# Designing a minibinder for a bacterial transcriptional regulator

The target, a bacterial transcriptional regulator: MDQLTDVLTAISHPTRRAIIGSLANGPATFLAVARPFNTALNAVNKHLKLLERAGLVERRKQGREVYISLRGEPLKQVALWVHEYERFWNERLDLFQQYFNEANEFKEANKREKEYKKNSTKKNKEK

The starting binder: DDFDEEELKLIIEMIKNPDLPEELFEKLVKDNDGDPEKAVKELREIVRKAFSSLRELLKFLFNQ

Predicted complex (target, then binder):
Amino acid sequence: MDQLTDVLTAISHPTRRAIIGSLANGPATFLAVARPFNTALNAVNKHLKLLERAGLVERRKQGREVYISLRGEPLKQVALWVHEYERFWNERLDLFQQYFNEANEFKEANKREKEYKKNSTKKNKEK
Amino acid sequence: DDFDEEELKLIIEMIKNPDLPEELFEKLVKDNDGDPEKAVKELREIVRKAFSSLRELLKFLFNQ
Repeated sequence: MDQLTDVLTAISHPTRRAIIGSLANGPATFLAVARPFNTALNAVNKHLKLLERAGLVERRKQGREVYISLRGEPLKQVALWVHEYERFWNERLDLFQQYFNEANEFKEANKREKEYKKNSTKKNKEK
Repeated sequence: DDFDEEELKLIIEMIKNPDLPEELFEKLVKDNDGDPEKAVKELREIVRKAFSSLRELLKFLFNQ
């Protein structure tokens, strides 16, 4: 499982996005992070594990306390990759469109040639 | 905030499966009575919406 998938999965849930927002102003203890959500601490810890797997948070001991801090670099990297993948998709769609445009031009040229030959034969017959 | 897990699963598939453009195109041609031009137009809209939604989500998170 790569970092791209891990980051996209981590940010897909509104609770995990709220956790990211709560850490924007600096590190916080686990209990400080969990307090606003009014849910089981185990559930908050599962969310934090997914964020940690994506590299979006890290845990550090400072004395008796464990602090959770935000790491923004994976989001920047994903934004760059997303741009490249959107380009890939649009280039493939452009090739599909070009392929059918060329096929239509060939069909129209053949149709026009058949009509010209038909009209030329008709003119010769009338002569 | 309207971004959901199903929309994300589609985006992940779009990024990770290099054969998906052809697979979706073929499906959309069938869905449009064999009209490939209509299929391409629909597929472009799907791609535009998916990546636009993701870029907006990333911008929101960066501004936190």

All structures and binding changes here are computed predictions, and none has been checked by measurement.

## Candidate 1

Problem: The template, meaning the best design so far, is initially the starting binder. In its second helix, Leu20 touches target Trp89, while Glu22 touches Phe96 and forms a salt bridge with Arg92. In its third, Leu61 meets target Ile11, Arg17, Ile20 and Leu75. What happens with phenylalanine in place of Leu20, tyrosine in place of Glu22 and isoleucine in place of Leu61?

Solution: The candidate scores far below the template. Neither new aromatic finds a steady partner, and Ile61 keeps only target Ile20 and Leu75. Thinner packing in two regions may be responsible.

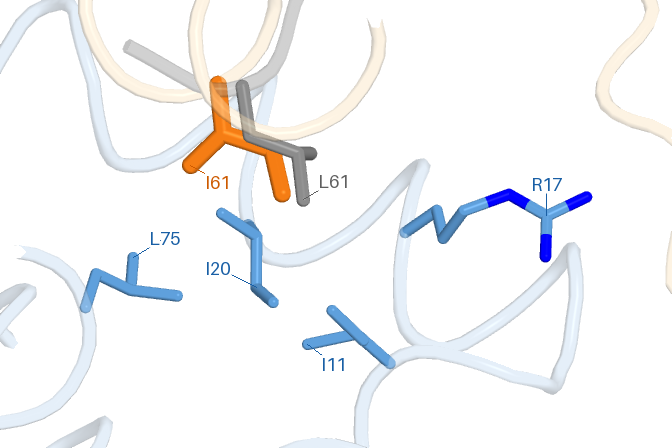
Isoleucine in place of Leu61 near target Ile11, Arg17, Ile20 and Leu75, with the old side chain gray, the new orange and target residues blue. Here and below, any dashes link polar atoms that lie close in one sampled model; a bond that most other predictions lack is treated as absent in the text.

## Candidate 2

Problem: First-helix Ile12 touches target Thr5 and Leu8, and Leu20 touches Trp89. Third-helix Arg44 hydrogen-bonds to the backbone of target Leu93 and pairs with Asp94. What about glutamine in place of Ile12, proline in place of Leu20 and tyrosine in place of Arg44?

Solution: Binding is much less likely, by the model, and no reliable complex emerges. Proline may disturb the helix, and tyrosine cannot form the salt bridge.

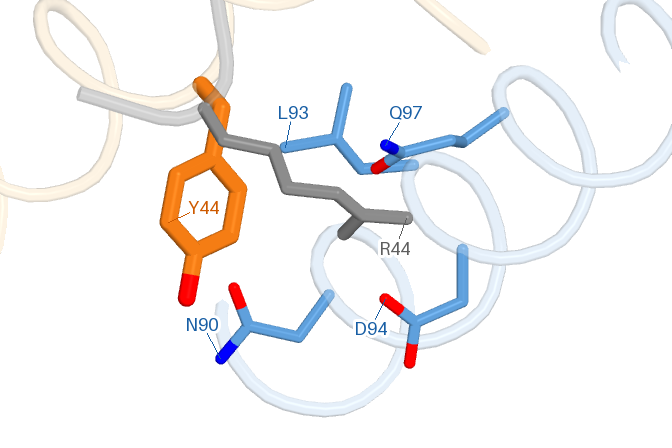
Tyrosine in place of Arg44, with target Asn90, Leu93, Asp94 and Gln97.

## Candidate 3

Problem: Second-helix Leu24 touches target Trp89. On the third helix, Phe51 spans target Val82, Tyr85, Glu86 and Trp89, and Leu54 meets Leu8 and Val82. How do methionine in place of Leu24, leucine in place of Phe51 and methionine in place of Leu54 fare?

Solution: They are predicted to diminish binding sharply. Met54 keeps both partners, but Met24 only grazes target Trp89 and Leu51 retains just Glu86. Leucine probably covers too little of the ring's site.

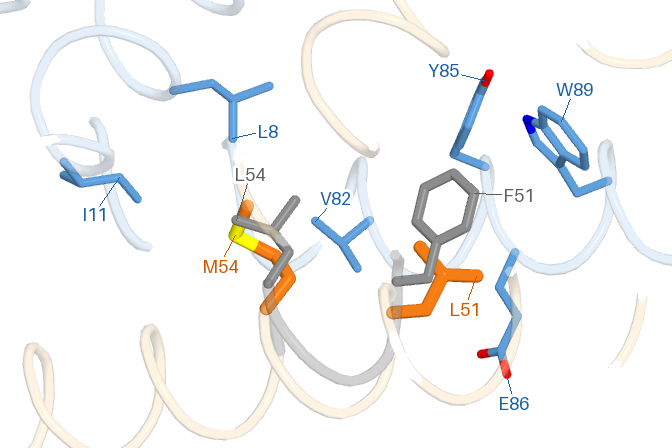
Leucine in place of Phe51 and methionine in place of Leu54, with target Leu8, Ile11, Val82, Tyr85, Glu86 and Trp89.

## Candidate 4

Problem: Glu22 pairs with target Arg92, second-helix Phe25 rests against Phe96 and Phe100, and third-helix Glu37 has no steady partner. What follows from lysine in place of Glu22, leucine in place of Phe25 and isoleucine in place of Glu37?

Solution: The set is computed to be unfavorable. Leu25 keeps both target rings, Lys22 brushes Phe96, and Ile37 brushes Gln97 and Asn101. Lysine may be repelled by target Arg92, and leucine offers less flat surface than phenylalanine.

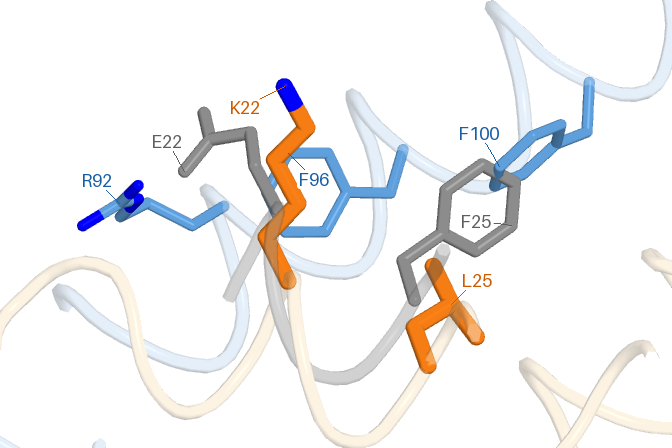
Leucine in place of Phe25 and lysine in place of Glu22, with target Arg92, Phe96 and Phe100.

## Candidate 5

Problem: Second-helix Pro21 touches target Phe88, Trp89, Arg92 and Phe96, and Phe25 and Phe51 also lie against target aromatics. What of glutamate in place of Pro21, glutamate in place of Phe25 and asparagine in place of Phe51?

Solution: These are expected to reduce affinity greatly, and the model cannot place the binder with confidence. Burying polar groups against nonpolar rings is probably costly.

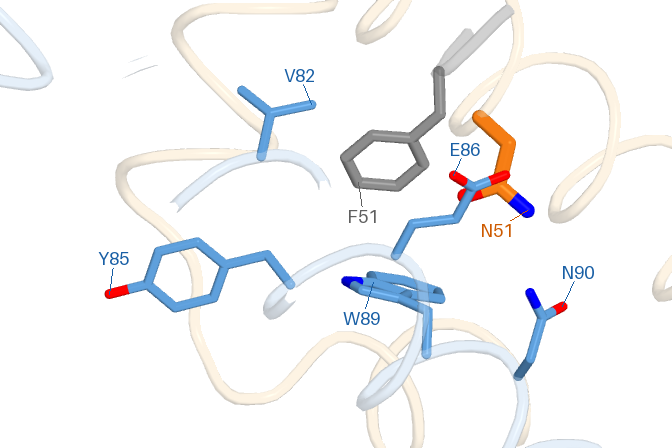
Asparagine in place of Phe51, laid onto the template's pose, with target Val82, Tyr85, Glu86, Trp89 and Asn90.

## Candidate 6

Problem: Glu22 meets target Arg92 and Phe96, Glu37 lacks a partner, and third-helix Phe62 touches target Leu75, Lys76 and Ala79. What happens with methionine in place of Glu22, isoleucine in place of Glu37 and isoleucine in place of Phe62?

Solution: The trio is predicted to boost binding, and all three mutations enter the template. Met22 gives up the salt bridge but keeps target Phe96, Ile37 gains Phe100 and Asn104, and Ile62 retains Leu75 and Lys76. Extra nonpolar cover on the target's rings may help, although Ile37 was also in candidate 4, so it guarantees nothing.

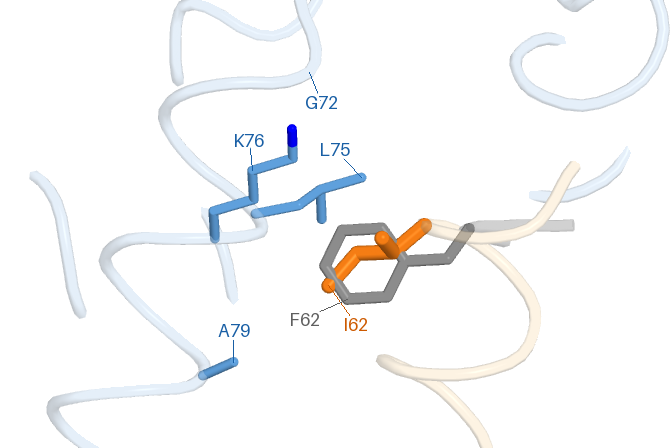
Isoleucine in place of Phe62, with target Gly72, Leu75, Lys76 and Ala79.

## Candidate 7

Problem: The binder's loop residue Asn17 and second-helix Glu23 make no lasting contact, while Phe25 now touches target Phe100. How do aspartate in place of Asn17, lysine in place of Glu23 and leucine in place of Phe25 compare?

Solution: This candidate scores below the template. Asp17 and Lys23 stay unengaged, and Leu25 trades target Phe100 for Phe96. Both candidates with Leu25 fall short, hinting that a ring fits better.

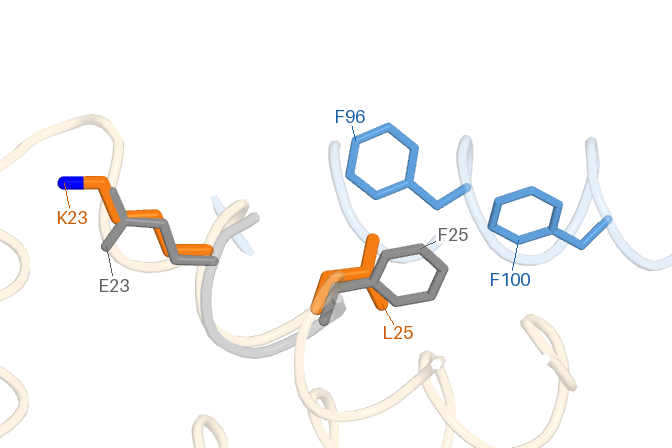
Leucine in place of Phe25 and lysine in place of Glu23, with target Phe96 and Phe100.

## Candidate 8

Problem: Phe3, in the binder's opening loop, grazes target Arg17. Phe51 holds its four partners, and third-helix Leu58 meets target Ile11, Val78, Ala79 and Val82. What about tryptophan in place of Phe3, methionine in place of Phe51 and alanine in place of Leu58?

Solution: By the model, the result is far less likely to bind. Trp3 still only skims target Arg17, Met51 misses Trp89, and Ala58 loses every partner, probably leaving a hydrophobic hollow unfilled.

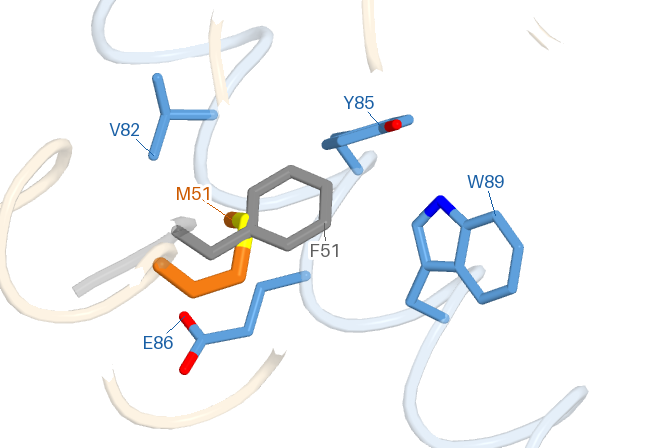
Methionine in place of Phe51, with target Val82, Tyr85, Glu86 and Trp89.

## Candidate 9

Problem: Arg44 bonds with target Leu93, Asp94 and Gln97, Phe51 spans Val82 to Trp89, and third-helix Arg55 pairs with Glu86. What comes of leucine in place of Arg44, isoleucine in place of Phe51 and asparagine in place of Arg55?

Solution: Affinity is expected to fall. Leu44 packs against target Trp89, Arg92, Leu93 and Phe96, Ile51 loses Val82, and Asn55 hydrogen-bonds to Glu86. The new packing apparently cannot offset losses that include two salt bridges.

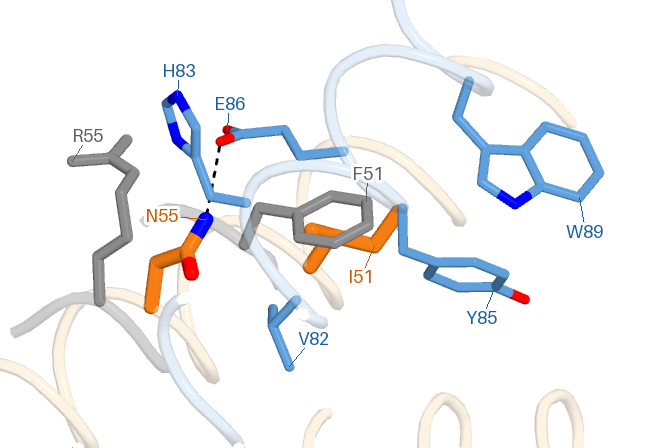
Isoleucine in place of Phe51 and asparagine in place of Arg55, with target Val82, His83, Tyr85, Glu86 and Trp89.

## Candidate 10

Problem: The binder's loop residue Asp2 and third-helix Glu42 have no steady partners, whereas Arg55 pairs with target Glu86. What happens with asparagine in place of Asp2, glutamine in place of Glu42 and lysine in place of Arg55?

Solution: The combination is computed to be favorable and becomes the template. Lys55 preserves the salt bridge, while Asn2 and Gln42 stay off the interface. The contacts do not explain the gain, though removing two negative charges could matter.

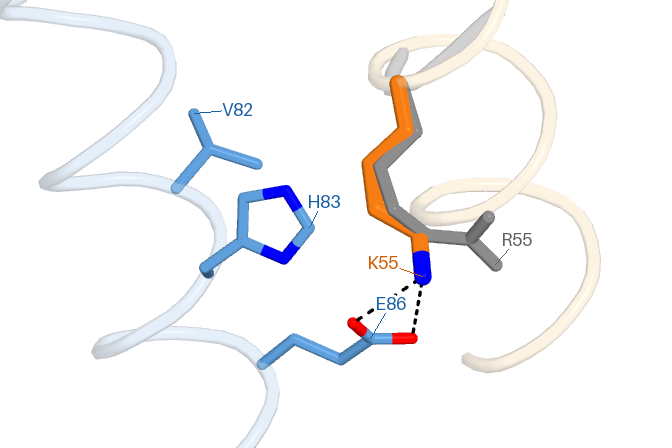
Lysine in place of Arg55, with target Val82, His83 and Glu86.

## Candidate 11

Problem: Asp1, at the binder's tip, pairs with target Arg17. On the first helix, Glu5 brushes target Ser12 and Ile15 meets Leu4, Trp81 and Tyr85. How do serine in place of Asp1, glutamine in place of Glu5 and alanine in place of Ile15 fare?

Solution: Predicted binding is greatly diminished. Ser1 loses the salt bridge, Gln5 changes little, and Ala15 reaches only target Trp81. Alanine seems too short for this nonpolar cluster.

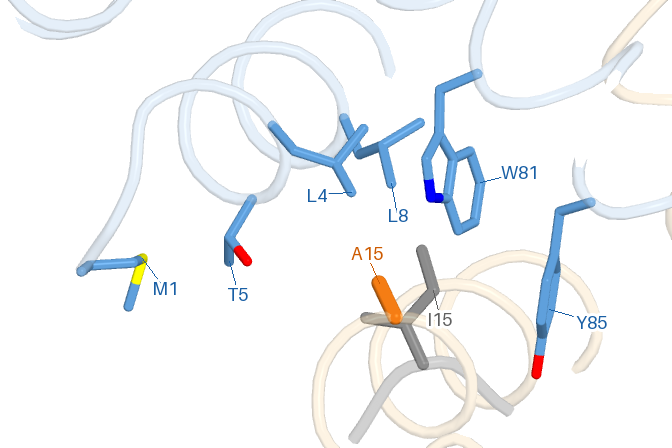
Alanine in place of Ile15, with target Met1, Leu4, Thr5, Leu8, Trp81 and Tyr85.

## Candidate 12

Problem: Late in the third helix, Leu57 touches target Ile11 and Arg17, Leu61 touches Ile11, Ile20 and Leu75, and Ile62 touches Leu75 and Lys76. What of glycine in place of Leu57, phenylalanine in place of Leu61 and glycine in place of Ile62?

Solution: The design scores far below the template. Neither glycine keeps a contact, and Phe61 loses target Ile11. Glycine removes packing surface and probably loosens the helix too.

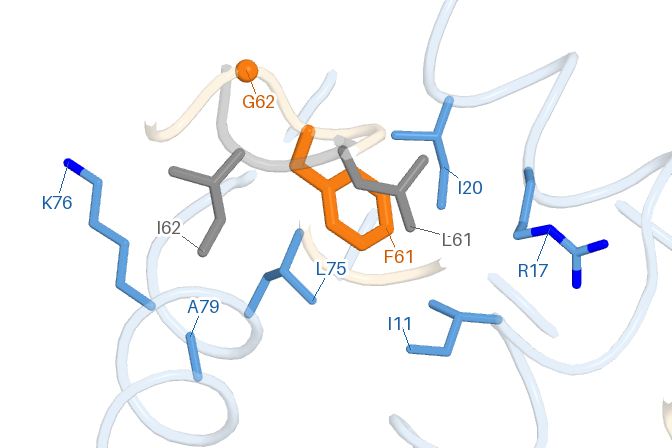
Phenylalanine in place of Leu61 and glycine in place of Ile62, with target Ile11, Arg17, Ile20, Leu75, Lys76 and Ala79.

## Candidate 13

Problem: Phe25 and third-helix Val40 both touch target Phe96 and Phe100, with Val40 also meeting Gln97. Phe51 covers its usual site. What follows from tyrosine in place of Phe25, leucine in place of Val40 and serine in place of Phe51?

Solution: The changes are computed to be strongly unfavorable. Leu40 adds target Leu93, but Tyr25 loses Phe96 and Ser51 keeps only Glu86. Tiny, polar serine is a plausible main cause.

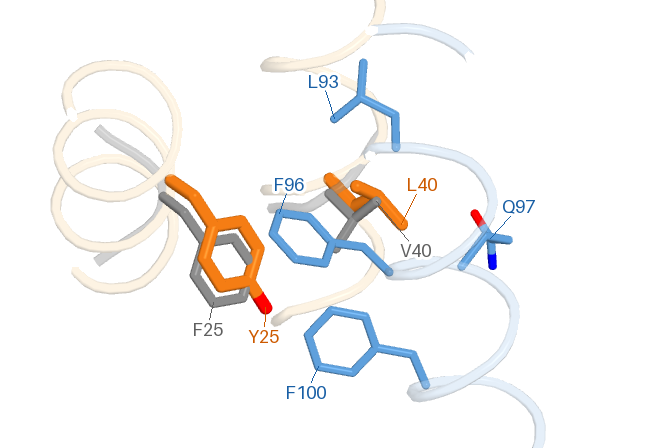
Leucine in place of Val40 and tyrosine in place of Phe25, with target Leu93, Phe96, Gln97 and Phe100.

## Candidate 14

Problem: The binder's first-helix Leu8 touches target Ser12, third-helix Lys41 grazes Gln97, and Leu61 meets Ile11, Ile20 and Leu75. What about alanine in place of Leu8, leucine in place of Lys41 and tyrosine in place of Leu61?

Solution: The model finds binding much less likely. Ala8 and Leu41 make only faint contact. Tyr61 hydrogen-bonds to the backbone of target Arg17 but, like Ile61 and Phe61, misses Ile11, suggesting that leucine's shape matters.

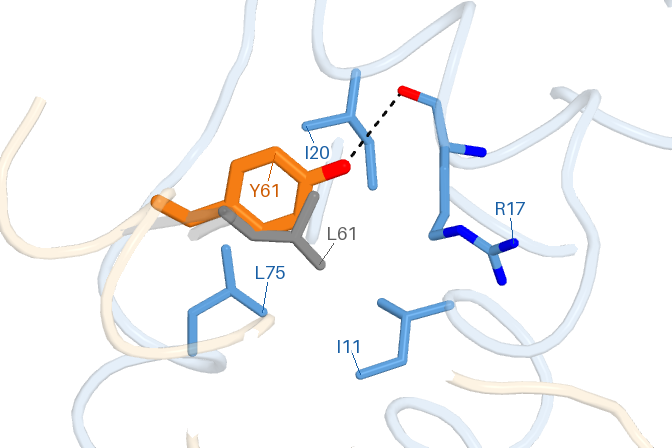
Tyrosine in place of Leu61, with target Ile11, Arg17, Ile20 and Leu75.

## Candidate 15

Problem: Asp1 pairs with target Arg17, third-helix Leu43 touches Leu93, and Leu54 meets Leu8 and Val82. What happens with serine in place of Asp1, alanine in place of Leu43 and threonine in place of Leu54?

Solution: They are expected to reduce affinity. Ser1 has no partner, although the binder's Glu5 takes over the salt bridge. Ala43 hardly reaches target Leu93, and Thr54 loses Leu8, so shorter side chains probably weaken the packing.

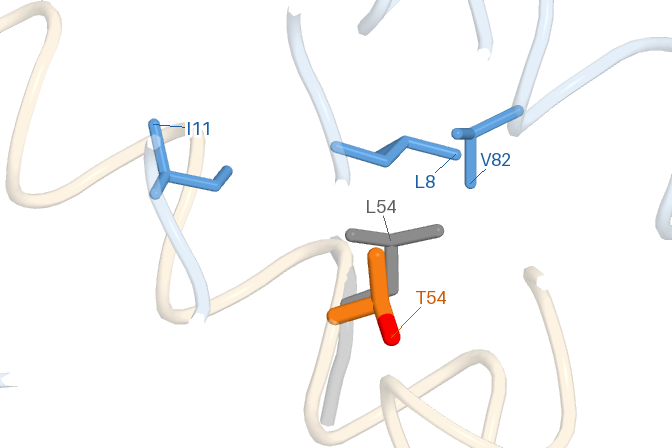
Threonine in place of Leu54, with target Leu8, Ile11 and Val82.

## Candidate 16

Problem: Val40 touches target Phe96, Gln97 and Phe100, Arg44 bonds with Leu93, Asp94 and Gln97, and Phe51 spans Val82 to Trp89. How do isoleucine in place of Val40, glutamine in place of Arg44 and tryptophan in place of Phe51 compare?

Solution: A large drop in binding is predicted. Ile40 loses target Phe100 and Trp51 loses Trp89. Gln44 hydrogen-bonds to target Asp94 and Gln97, while the binder's Arg48 picks up the Asp94 salt bridge. Fit seems to matter more than bulk.

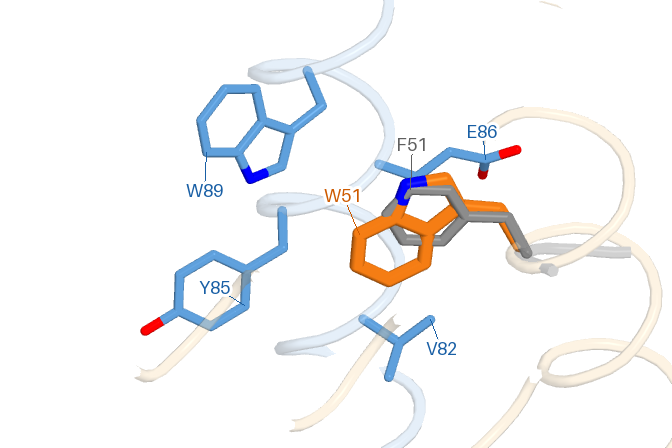
Tryptophan in place of Phe51, with target Val82, Tyr85, Glu86 and Trp89.

## The final design

Candidate 10 is the best overall, carrying Asn2, Met22, Ile37, Gln42, Lys55 and Ile62. It scores far above the starting binder, and its interface is predicted with confidence.

Its sequence: DNFDEEELKLIIEMIKNPDLPMELFEKLVKDNDGDPIKAVKQLREIVRKAFSSLKELLKFLINQ

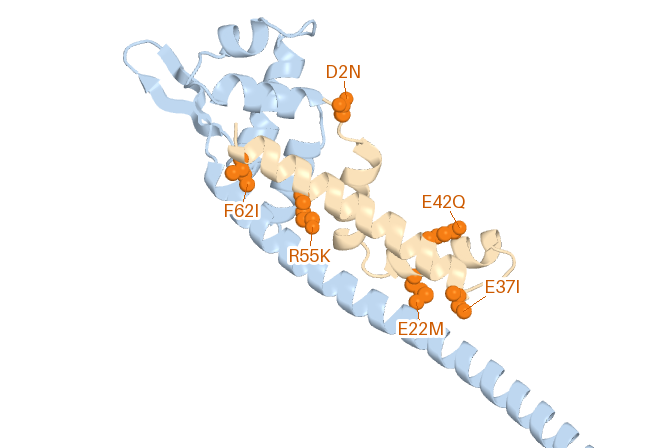
The final complex, with the target pale blue, the binder pale orange and side chains that differ from the start as orange spheres.

## What this target wants

Mutations always came in threes, so preferences at single positions are inferences. The predictions favor a long hydrophobic face on the binder's third helix. At its center is Phe51, against target Val82, Tyr85, Glu86 and Trp89; all six replacements, smaller or larger, appear in lower-scoring candidates. Leucines at binder positions 54, 57, 58 and 61 cover the patch around target Leu8, Ile11, Leu75 and Val82, while Leu43 meets target Leu93.

On the flanks, the predictions favor nonpolar Met22, Phe25, Ile37 and Val40 around target Phe96 and Phe100, and a full-sized Ile15 against target Leu4, Trp81 and Tyr85. They also favor positive charges facing the target's acids: Arg44 for Asp94, and lysine or arginine at 55 for Glu86.

They disfavor trimming interface residues to alanine or glycine, putting polar groups in place of the binder's packed phenylalanines, and swapping Leu61 for a ring.